# Designing a minibinder for prefoldin subunit alpha

The target, prefoldin subunit alpha from Methanomassiliicoccales: MNEQEIRQAMSTLEVFRAQLESITQNQQLVQMSLEELGRAKETLTQYQKAAEGDELLVPIGGNSFVFAKVASTDKAIVGVGTGISVERSMDDAIKTMDDRAAELIDSMKKLTDRRMMIEEQASTLSQVVERELQALQQYRG

The starting design, a helical minibinder of 63 residues: SSKKRLLLRIVLDWAIDQPPEQVASVLRIVMERWGISDEELLEAVRKFGMSEGMEEALRILFS

Backbone model:
């Protein structure tokens, strides 16, 4: 491998690094969304067990709450992804959280597979470049 | 009971990213108002998971 080929390989490694950084950021966003969906599902599950008239607190920001009562446990407004929310029965609302989580778990798997593939390619190329640079330094020095 | 559990779920969800002193202050009020025992709170924390800072909030609350 000549010096120009080494420089091109090092440029390719920089592309891999940028791709890995992007994938890692996306994995973090997906993980945060999965945690949020899990929290939503747990809250809906507890709400489903409540009775009309049960007292509850509504957070209003500023570390503050107002008092409210359960009006109905039959339906909830839930996000279905992509910024759209719909009214659903409580059972269907909980299932929506599960369905959304399953989609994100699949997305995480695809991101992980992609990351592992790029890490392997980068590791292989990095070892070649390191060996060639050491050989070049021996000749010059 | 189910109504105590819903109240605690809402407060503990709110607490996830709050300062421990604020969490302890709110929990004391909620526990007194609805007659929630220390064990009922700890059961809810175990069930719903320990959030960042919750250990410190509990230390403040029980001190």
């Amino acid at each position: 491998m000549n010096e120009q080929e080494i420089r091109q390989a090092m440029s390719t490694l920089e592309v891999f690094r940028a791709q890995l950084e992007s994938i890692t950021q996306n994995q973090q966003l997906v993980q945060m969304s999965l945690e949020e969906l899990g929290r939503a599902k747990e809250t809906l599950t507890q709400y489903q067990k409540a009775a009309e008239g049960d007292e509850l607190l509504v957070p209003i920001g500023g570390n503050s709450f107002v008092f409210a009562k359960v009006a109905s446990t039959d339906k909830a407004i839930v996000g279905v992804g992509t910024g759209i929310s719909v009214e659903r029965s409580m059972d269907d609302a909980i299932k929506t959280m599960d369905d959304r989580a399953a989609e994100l778990i699949d997305s995480m798997k695809k991101l992980t597979d992609r990351r592992m593939m790029i890490e392997e390619q980068a590791s292989t190329l990095s070892q070649v470049v390191e060996r060639e640079l050491q050989a070049l330094q021996q000749y010059r020095g | 009971s189910s109504k105590k559990r819903l109240l605690l779920r809402i407060v503990l969800d709110w607490a996830i990213d709050q300062p421990p002193e604020q969490v302890a202050s709110v929990l004391r009020i909620v526990m007194e108002r609805w007659g929630i025992s220390d064990e009922e709170l700890l059961e809810a924390v175990r069930k719903f998971g320990m959030s960042e800072g919750m250990e410190e909030a509990l230390r403040i609350l029980f001190s």

The site has two parts. A target helix presents R39, E42, T43 and Q46. Nearby, the target's strands carry acidic D54 and E55 and hydrophobic L56, L57, P59, F65 and F67, with N63 in a loop. Binder helix 1 spans both parts, helix 2 faces the strands, and helix 3 touches the target helix.

All structures and binding effects here are computed estimates, untested by experiment. Each mutant is compared with the parent, the best design at that point. Target residues are labelled as such; all others are the binder's.

## The strand surface and the target helix

Q: What does W34→H do in helix 2?

A: Predicted affinity is lower, so the parent stays. W34 hydrogen-bonds to target E55 and lies against target L57 and F67. The mutant cannot be placed reliably, leaving its contacts unknown, but histidine may be too small and polar for this patch.

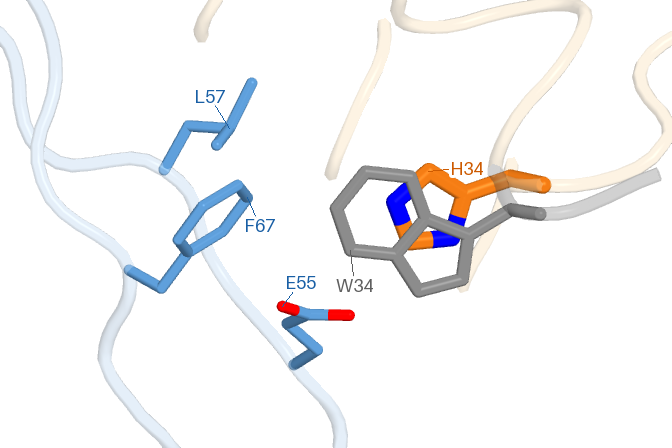
W34→H, with the old side chain gray, the new one orange, and target E55, L57 and F67 blue. Throughout, dashed lines are the polar contacts of just the one model drawn; only those that persist from model to model count as bonds in the text.

Q: How does R9→L + I10→K + F48→V, in helices 1 and 3, fare?

A: It is predicted to diminish binding and is dropped. In the parent, R9 hydrogen-bonds to target T43 and the backbone of target R39, I10 touches target P59, and F48 meets target E42 and Q46. No dependable model of the mutant complex emerges. Losing hydrogen bonds, putting charge on a nonpolar surface or shrinking F48 could each contribute.

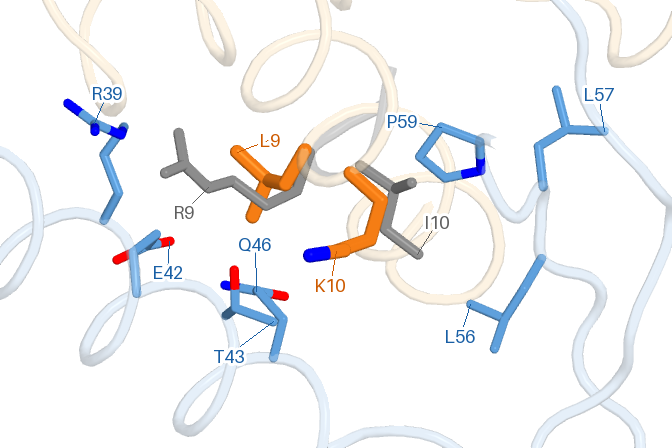
R9→L and I10→K near target R39, T43, L57 and P59.

Q: What follows from R9→Q + W34→Y?

A: Predicted affinity is higher, and this becomes the parent. Q9 keeps both hydrogen bonds while removing a positive charge beside target R39, plausibly easing repulsion. Y34 still bonds to target E55 but gives up target L57 and F67. Elsewhere, K3 and R5 gain salt bridges to target D54 and E42 respectively, and V30 reaches target L57. Neither edit can be credited alone.

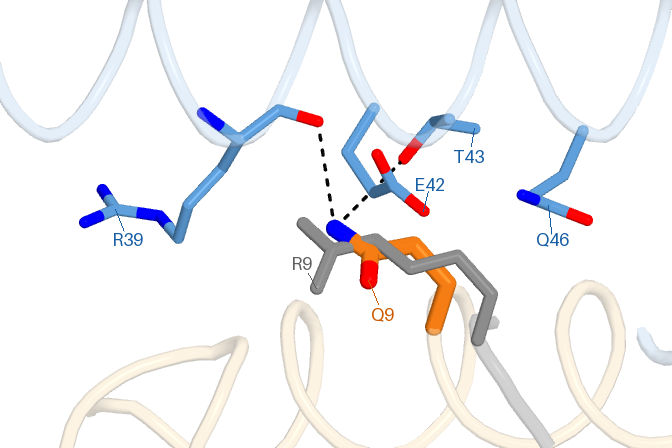
R9→Q beside target R39, E42, T43 and Q46.

Q: How does L7→V + I16→V + Y34→W compare?

A: Predicted affinity is about the same, and the parent stays. In helix 1, V7 keeps target L57 but loses target L56, while V16 still touches target R39. W34 trades its hydrogen bond for contact with target L56, L57 and F67. With neighboring contacts also shifting, gains and losses may cancel.

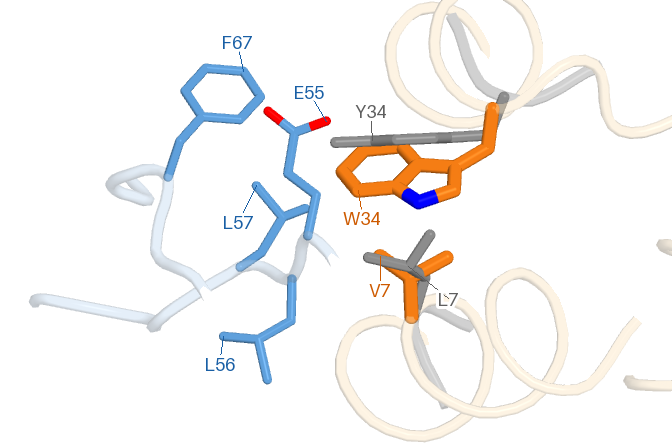
Y34→W and L7→V with target E55, L56, L57 and F67.

Q: What about Q22→E + Y34→W + F48→H, in helices 2 and 3?

A: The combination is predicted to diminish binding sharply and is discarded. The parent's Q22 touches target N63, and its F48 now rests on target R39. The mutant's placement is too uncertain for contacts to explain the loss. Since W34 is tolerated in the previous mutant, suspicion falls on the other two edits.

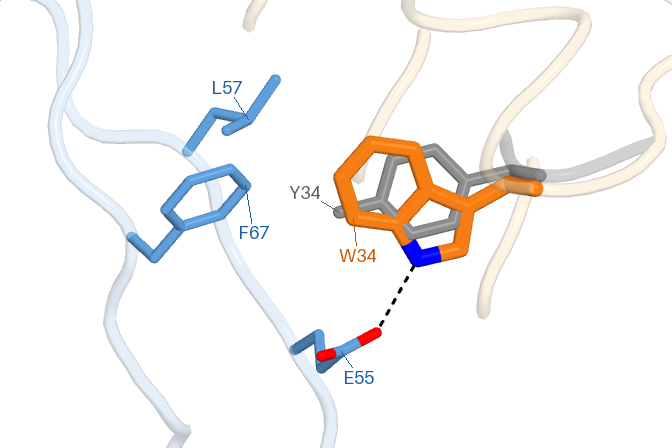
Y34→W near target E55, L57 and F67.

Q: What is the effect of Q9→H alone?

A: Predicted affinity is lower, so Q9 remains. Histidine touches only target E42, losing the hydrogen bonds to target T43 and the backbone of target R39. The salt bridge from R5 to target E42 also goes. A rigid ring probably cannot position its polar atoms as flexible glutamine does.

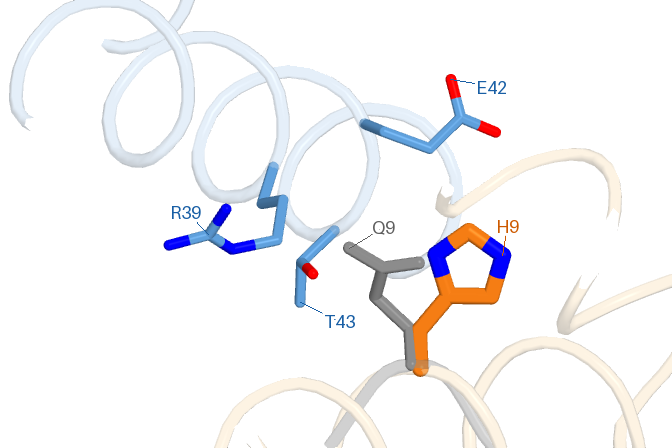
Q9→H beside target R39, E42 and T43.

Q: What happens when Y34→F removes a hydroxyl?

A: Predicted affinity is essentially unchanged, and Y34 is retained. F34 loses the hydrogen bond to target E55 but still touches that residue and adds target L57 and F67. Nonpolar contact apparently can stand in for the bond.

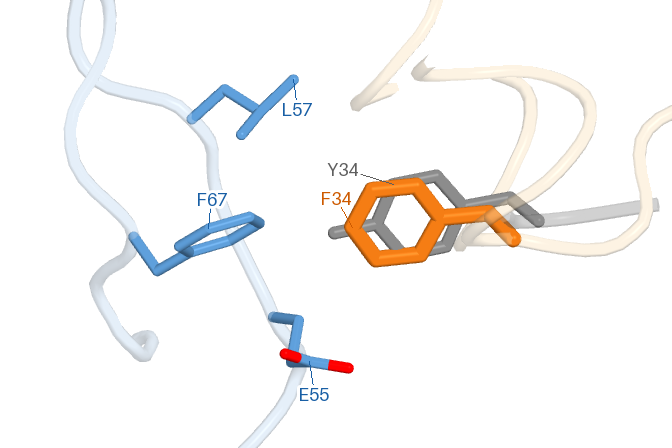
Y34→F with target E55, L57 and F67.

Q: How does D13→Q + W14→Y + R33→Y, in helices 1 and 2, turn out?

A: It is predicted to diminish binding and is not kept. The salt bridge from D13 to target R39 becomes a hydrogen bond, and Y33 stays on target F67 without R33's bridge to target E55. Y14 preserves contact with target P59, N63 and F65 and adds hydrogen bonds to target N63. Those additions may not repay the loss of two charge pairs.

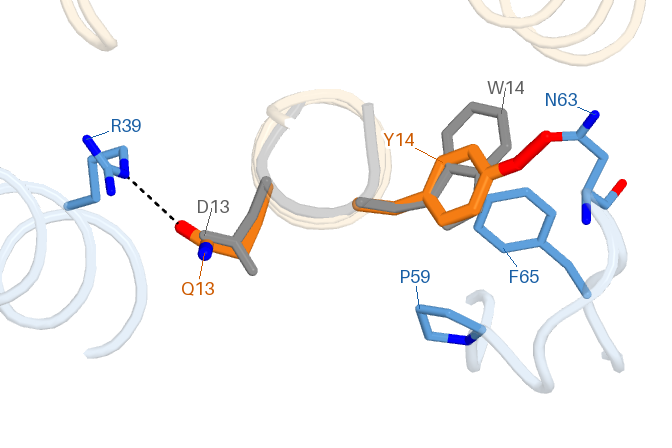
W14→Y and D13→Q with target R39, P59, N63 and F65.

Q: What comes of Q9→W + Q18→N?

A: Predicted affinity is lower; the parent stands. W9 lies along target E42, T43 and Q46 and still bonds to target T43. As with histidine, however, both the bond to the backbone of target R39 and R5's salt bridge vanish, though L6 gains a backbone hydrogen bond to target Q46. Loop residue 18 only grazes target N63 either way, making the bulky ring the likelier cause.

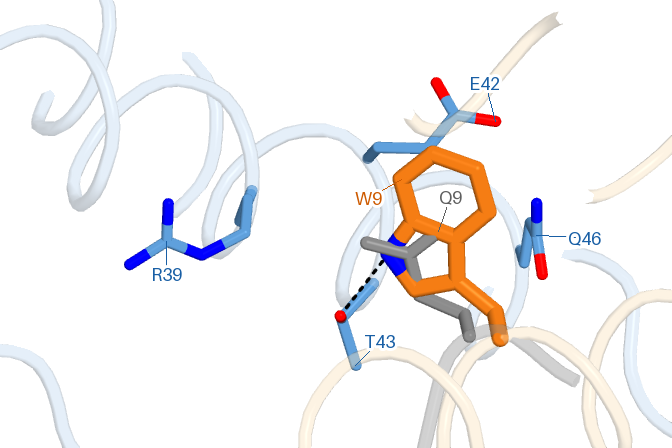
Q9→W beside target R39, E42, T43 and Q46.

## Helix 1 along the strand edge

Q: What does L7→N do?

A: It is predicted to boost binding greatly and gives the new parent. Leucine rests against target L56 and L57. Asparagine still touches target L57 and hydrogen-bonds to the backbone of target E55 and L57. Its amide can both donate and accept, which probably suits an exposed strand edge. I10 gains contact with target L56 and L57, and Y34 with target L57, although K3 loses its salt bridge.

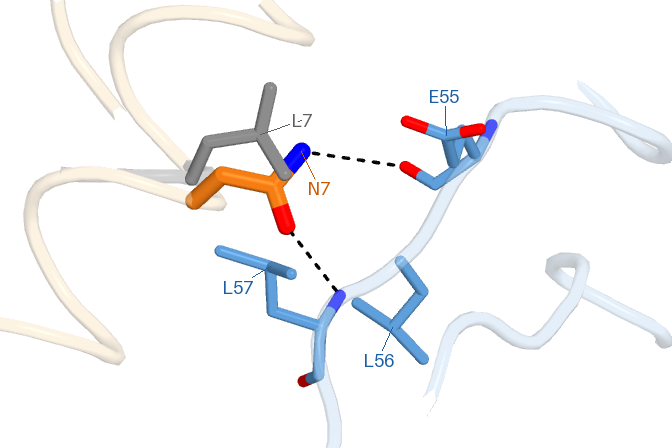
L7→N alongside target E55, L56 and L57.

Q: One helical turn along, how does I10→R fare?

A: Predicted affinity is much lower, so I10 stays. Isoleucine covers target L56, L57 and P59. Arginine gains a hydrogen bond to the backbone of target L57 but keeps its packing only with target L56. A long, charged side chain seems a poor substitute on this hydrophobic patch.

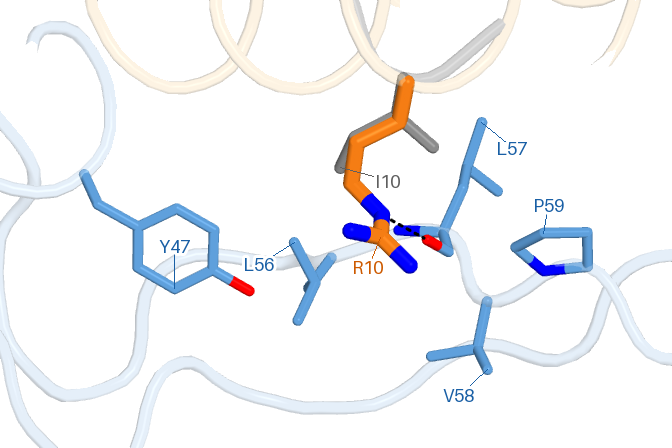
I10→R among target Y47, L56, L57, V58 and P59.

Q: What results from N7→L + Q22→E + F48→Q?

A: The mutant is predicted to diminish binding substantially and is set aside. L7 touches target L56 and L57 without the backbone bonds, while E22 and Q48 keep their respective partners, target N63 and R39. I10 and Y34 lose some packing, and K47 loses a salt bridge to target E42. Given the effect of L7→N alone, its reversal probably explains much of the drop.

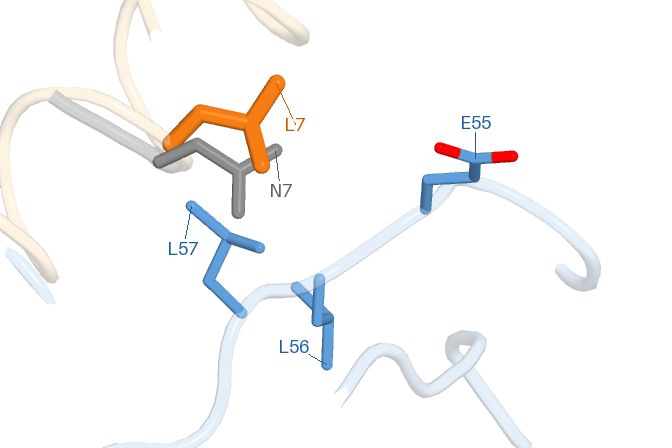
N7→L alongside target E55, L56 and L57.

Q: How does K3→Q + I16→V + E55→R, in binder helices 1 and 4, compare?

A: Predicted affinity is higher, and all three edits carry forward. Like K3, Q3 touches target D54, but it adds a hydrogen bond to the backbone of target E55. S2 gains a bond to target D54, and F48 shifts from target R39 to target G38 and E42. V16 stays on target R39, and binder residue 55 has no consistent contact before or after. Further bonding along the strand is a plausible explanation, though no edit is isolated.

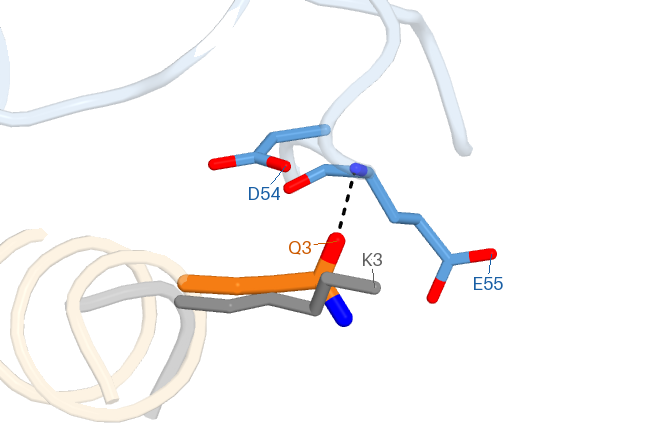
K3→Q beside target D54 and E55.

Q: What is the outcome of R5→Y + N7→R?

A: Predicted affinity is far lower, and the parent remains. Y5 keeps contact with target Q46 and adds a hydrogen bond to target E42. R7 holds the backbone of target E55 but loses target L57, while the hydrogen bonds from S2 and Q3 disappear. Arginine may be too long to reproduce asparagine's pairing, although Y5 could share the blame.

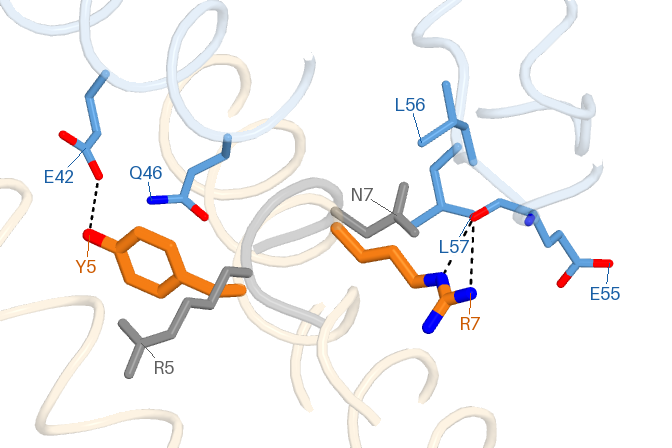
N7→R and R5→Y with target E42, Q46, E55, L56 and L57.

## The flanks on helices 2 and 3

Q: What does R5→K + R33→I + K47→L do?

A: It is predicted to diminish binding and is dropped. K5 touches target Q46 as R5 does. I33 loses the salt bridge to target E55 and only brushes target F67, while L47 forfeits the bridge to target E42 and scarcely reaches it. These acidic residues appear to prefer long, positive partners.

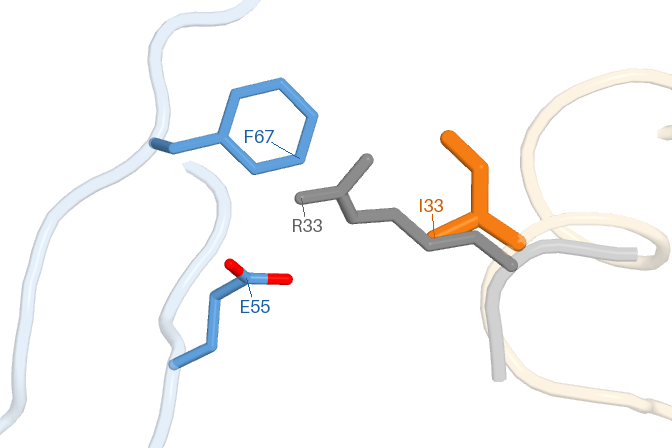
R33→I near target E55 and F67.

Q: How does Y34→H fare in this parent?

A: Predicted affinity is much lower, so Y34 stays. Histidine keeps the hydrogen bond to target E55 but loses target L57, and F48 moves from target G38 toward target R39. Since phenylalanine is tolerated without that bond, a larger, more hydrophobic ring seems to matter more than the bond itself.

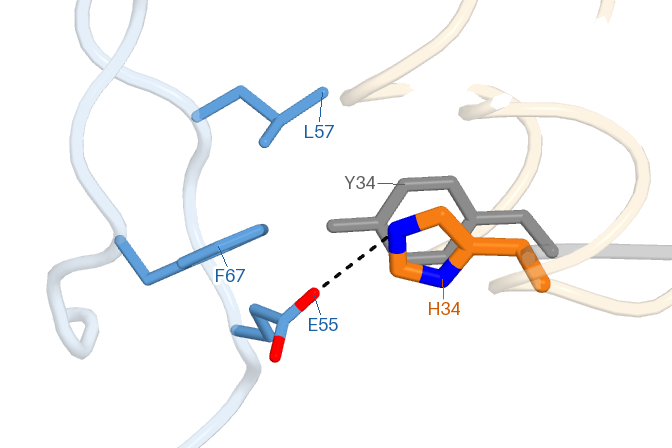
Y34→H with target E55, L57 and F67.

## The whole interface

The best design carries K3→Q + L7→N + R9→Q + I16→V + W34→Y + E55→R. Its predicted affinity is far higher than the starting design's, and its interface is modeled with confidence.

Its sequence: SSQKRLNLQIVLDWAVDQPPEQVASVLRIVMERYGISDEELLEAVRKFGMSEGMREALRILFS

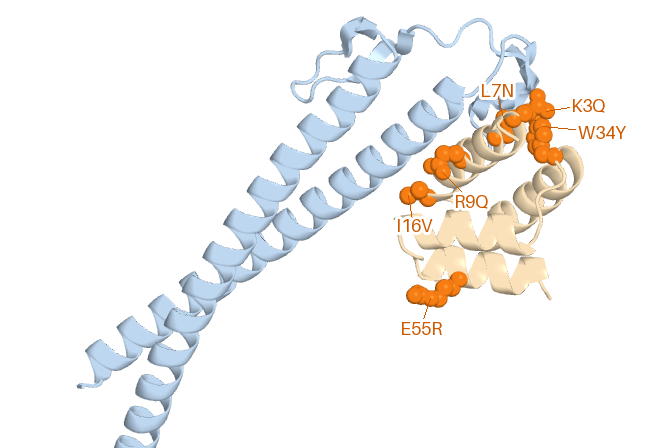
The final complex, with the target pale blue, the binder pale orange, and side chains that differ from the start as orange spheres.

The predictions most clearly favor asparagine at position 7, paired with the backbone of target E55 and L57; glutamine at 3 may extend that pairing. They also favor hydrophobic isoleucine at 10, over target L56, L57 and P59, and tyrosine at 34, where phenylalanine and probably tryptophan also serve. Against the target helix, they favor neutral, flexible glutamine at 9. Evidence from combined edits supports keeping D13, R33 and K47 opposite target R39, E55 and E42 respectively.

The predictions argue against leucine or arginine at 7, histidine or tryptophan at 9, positive charge at 10, histidine at 34, and uncharged replacements for the flanking salt bridges.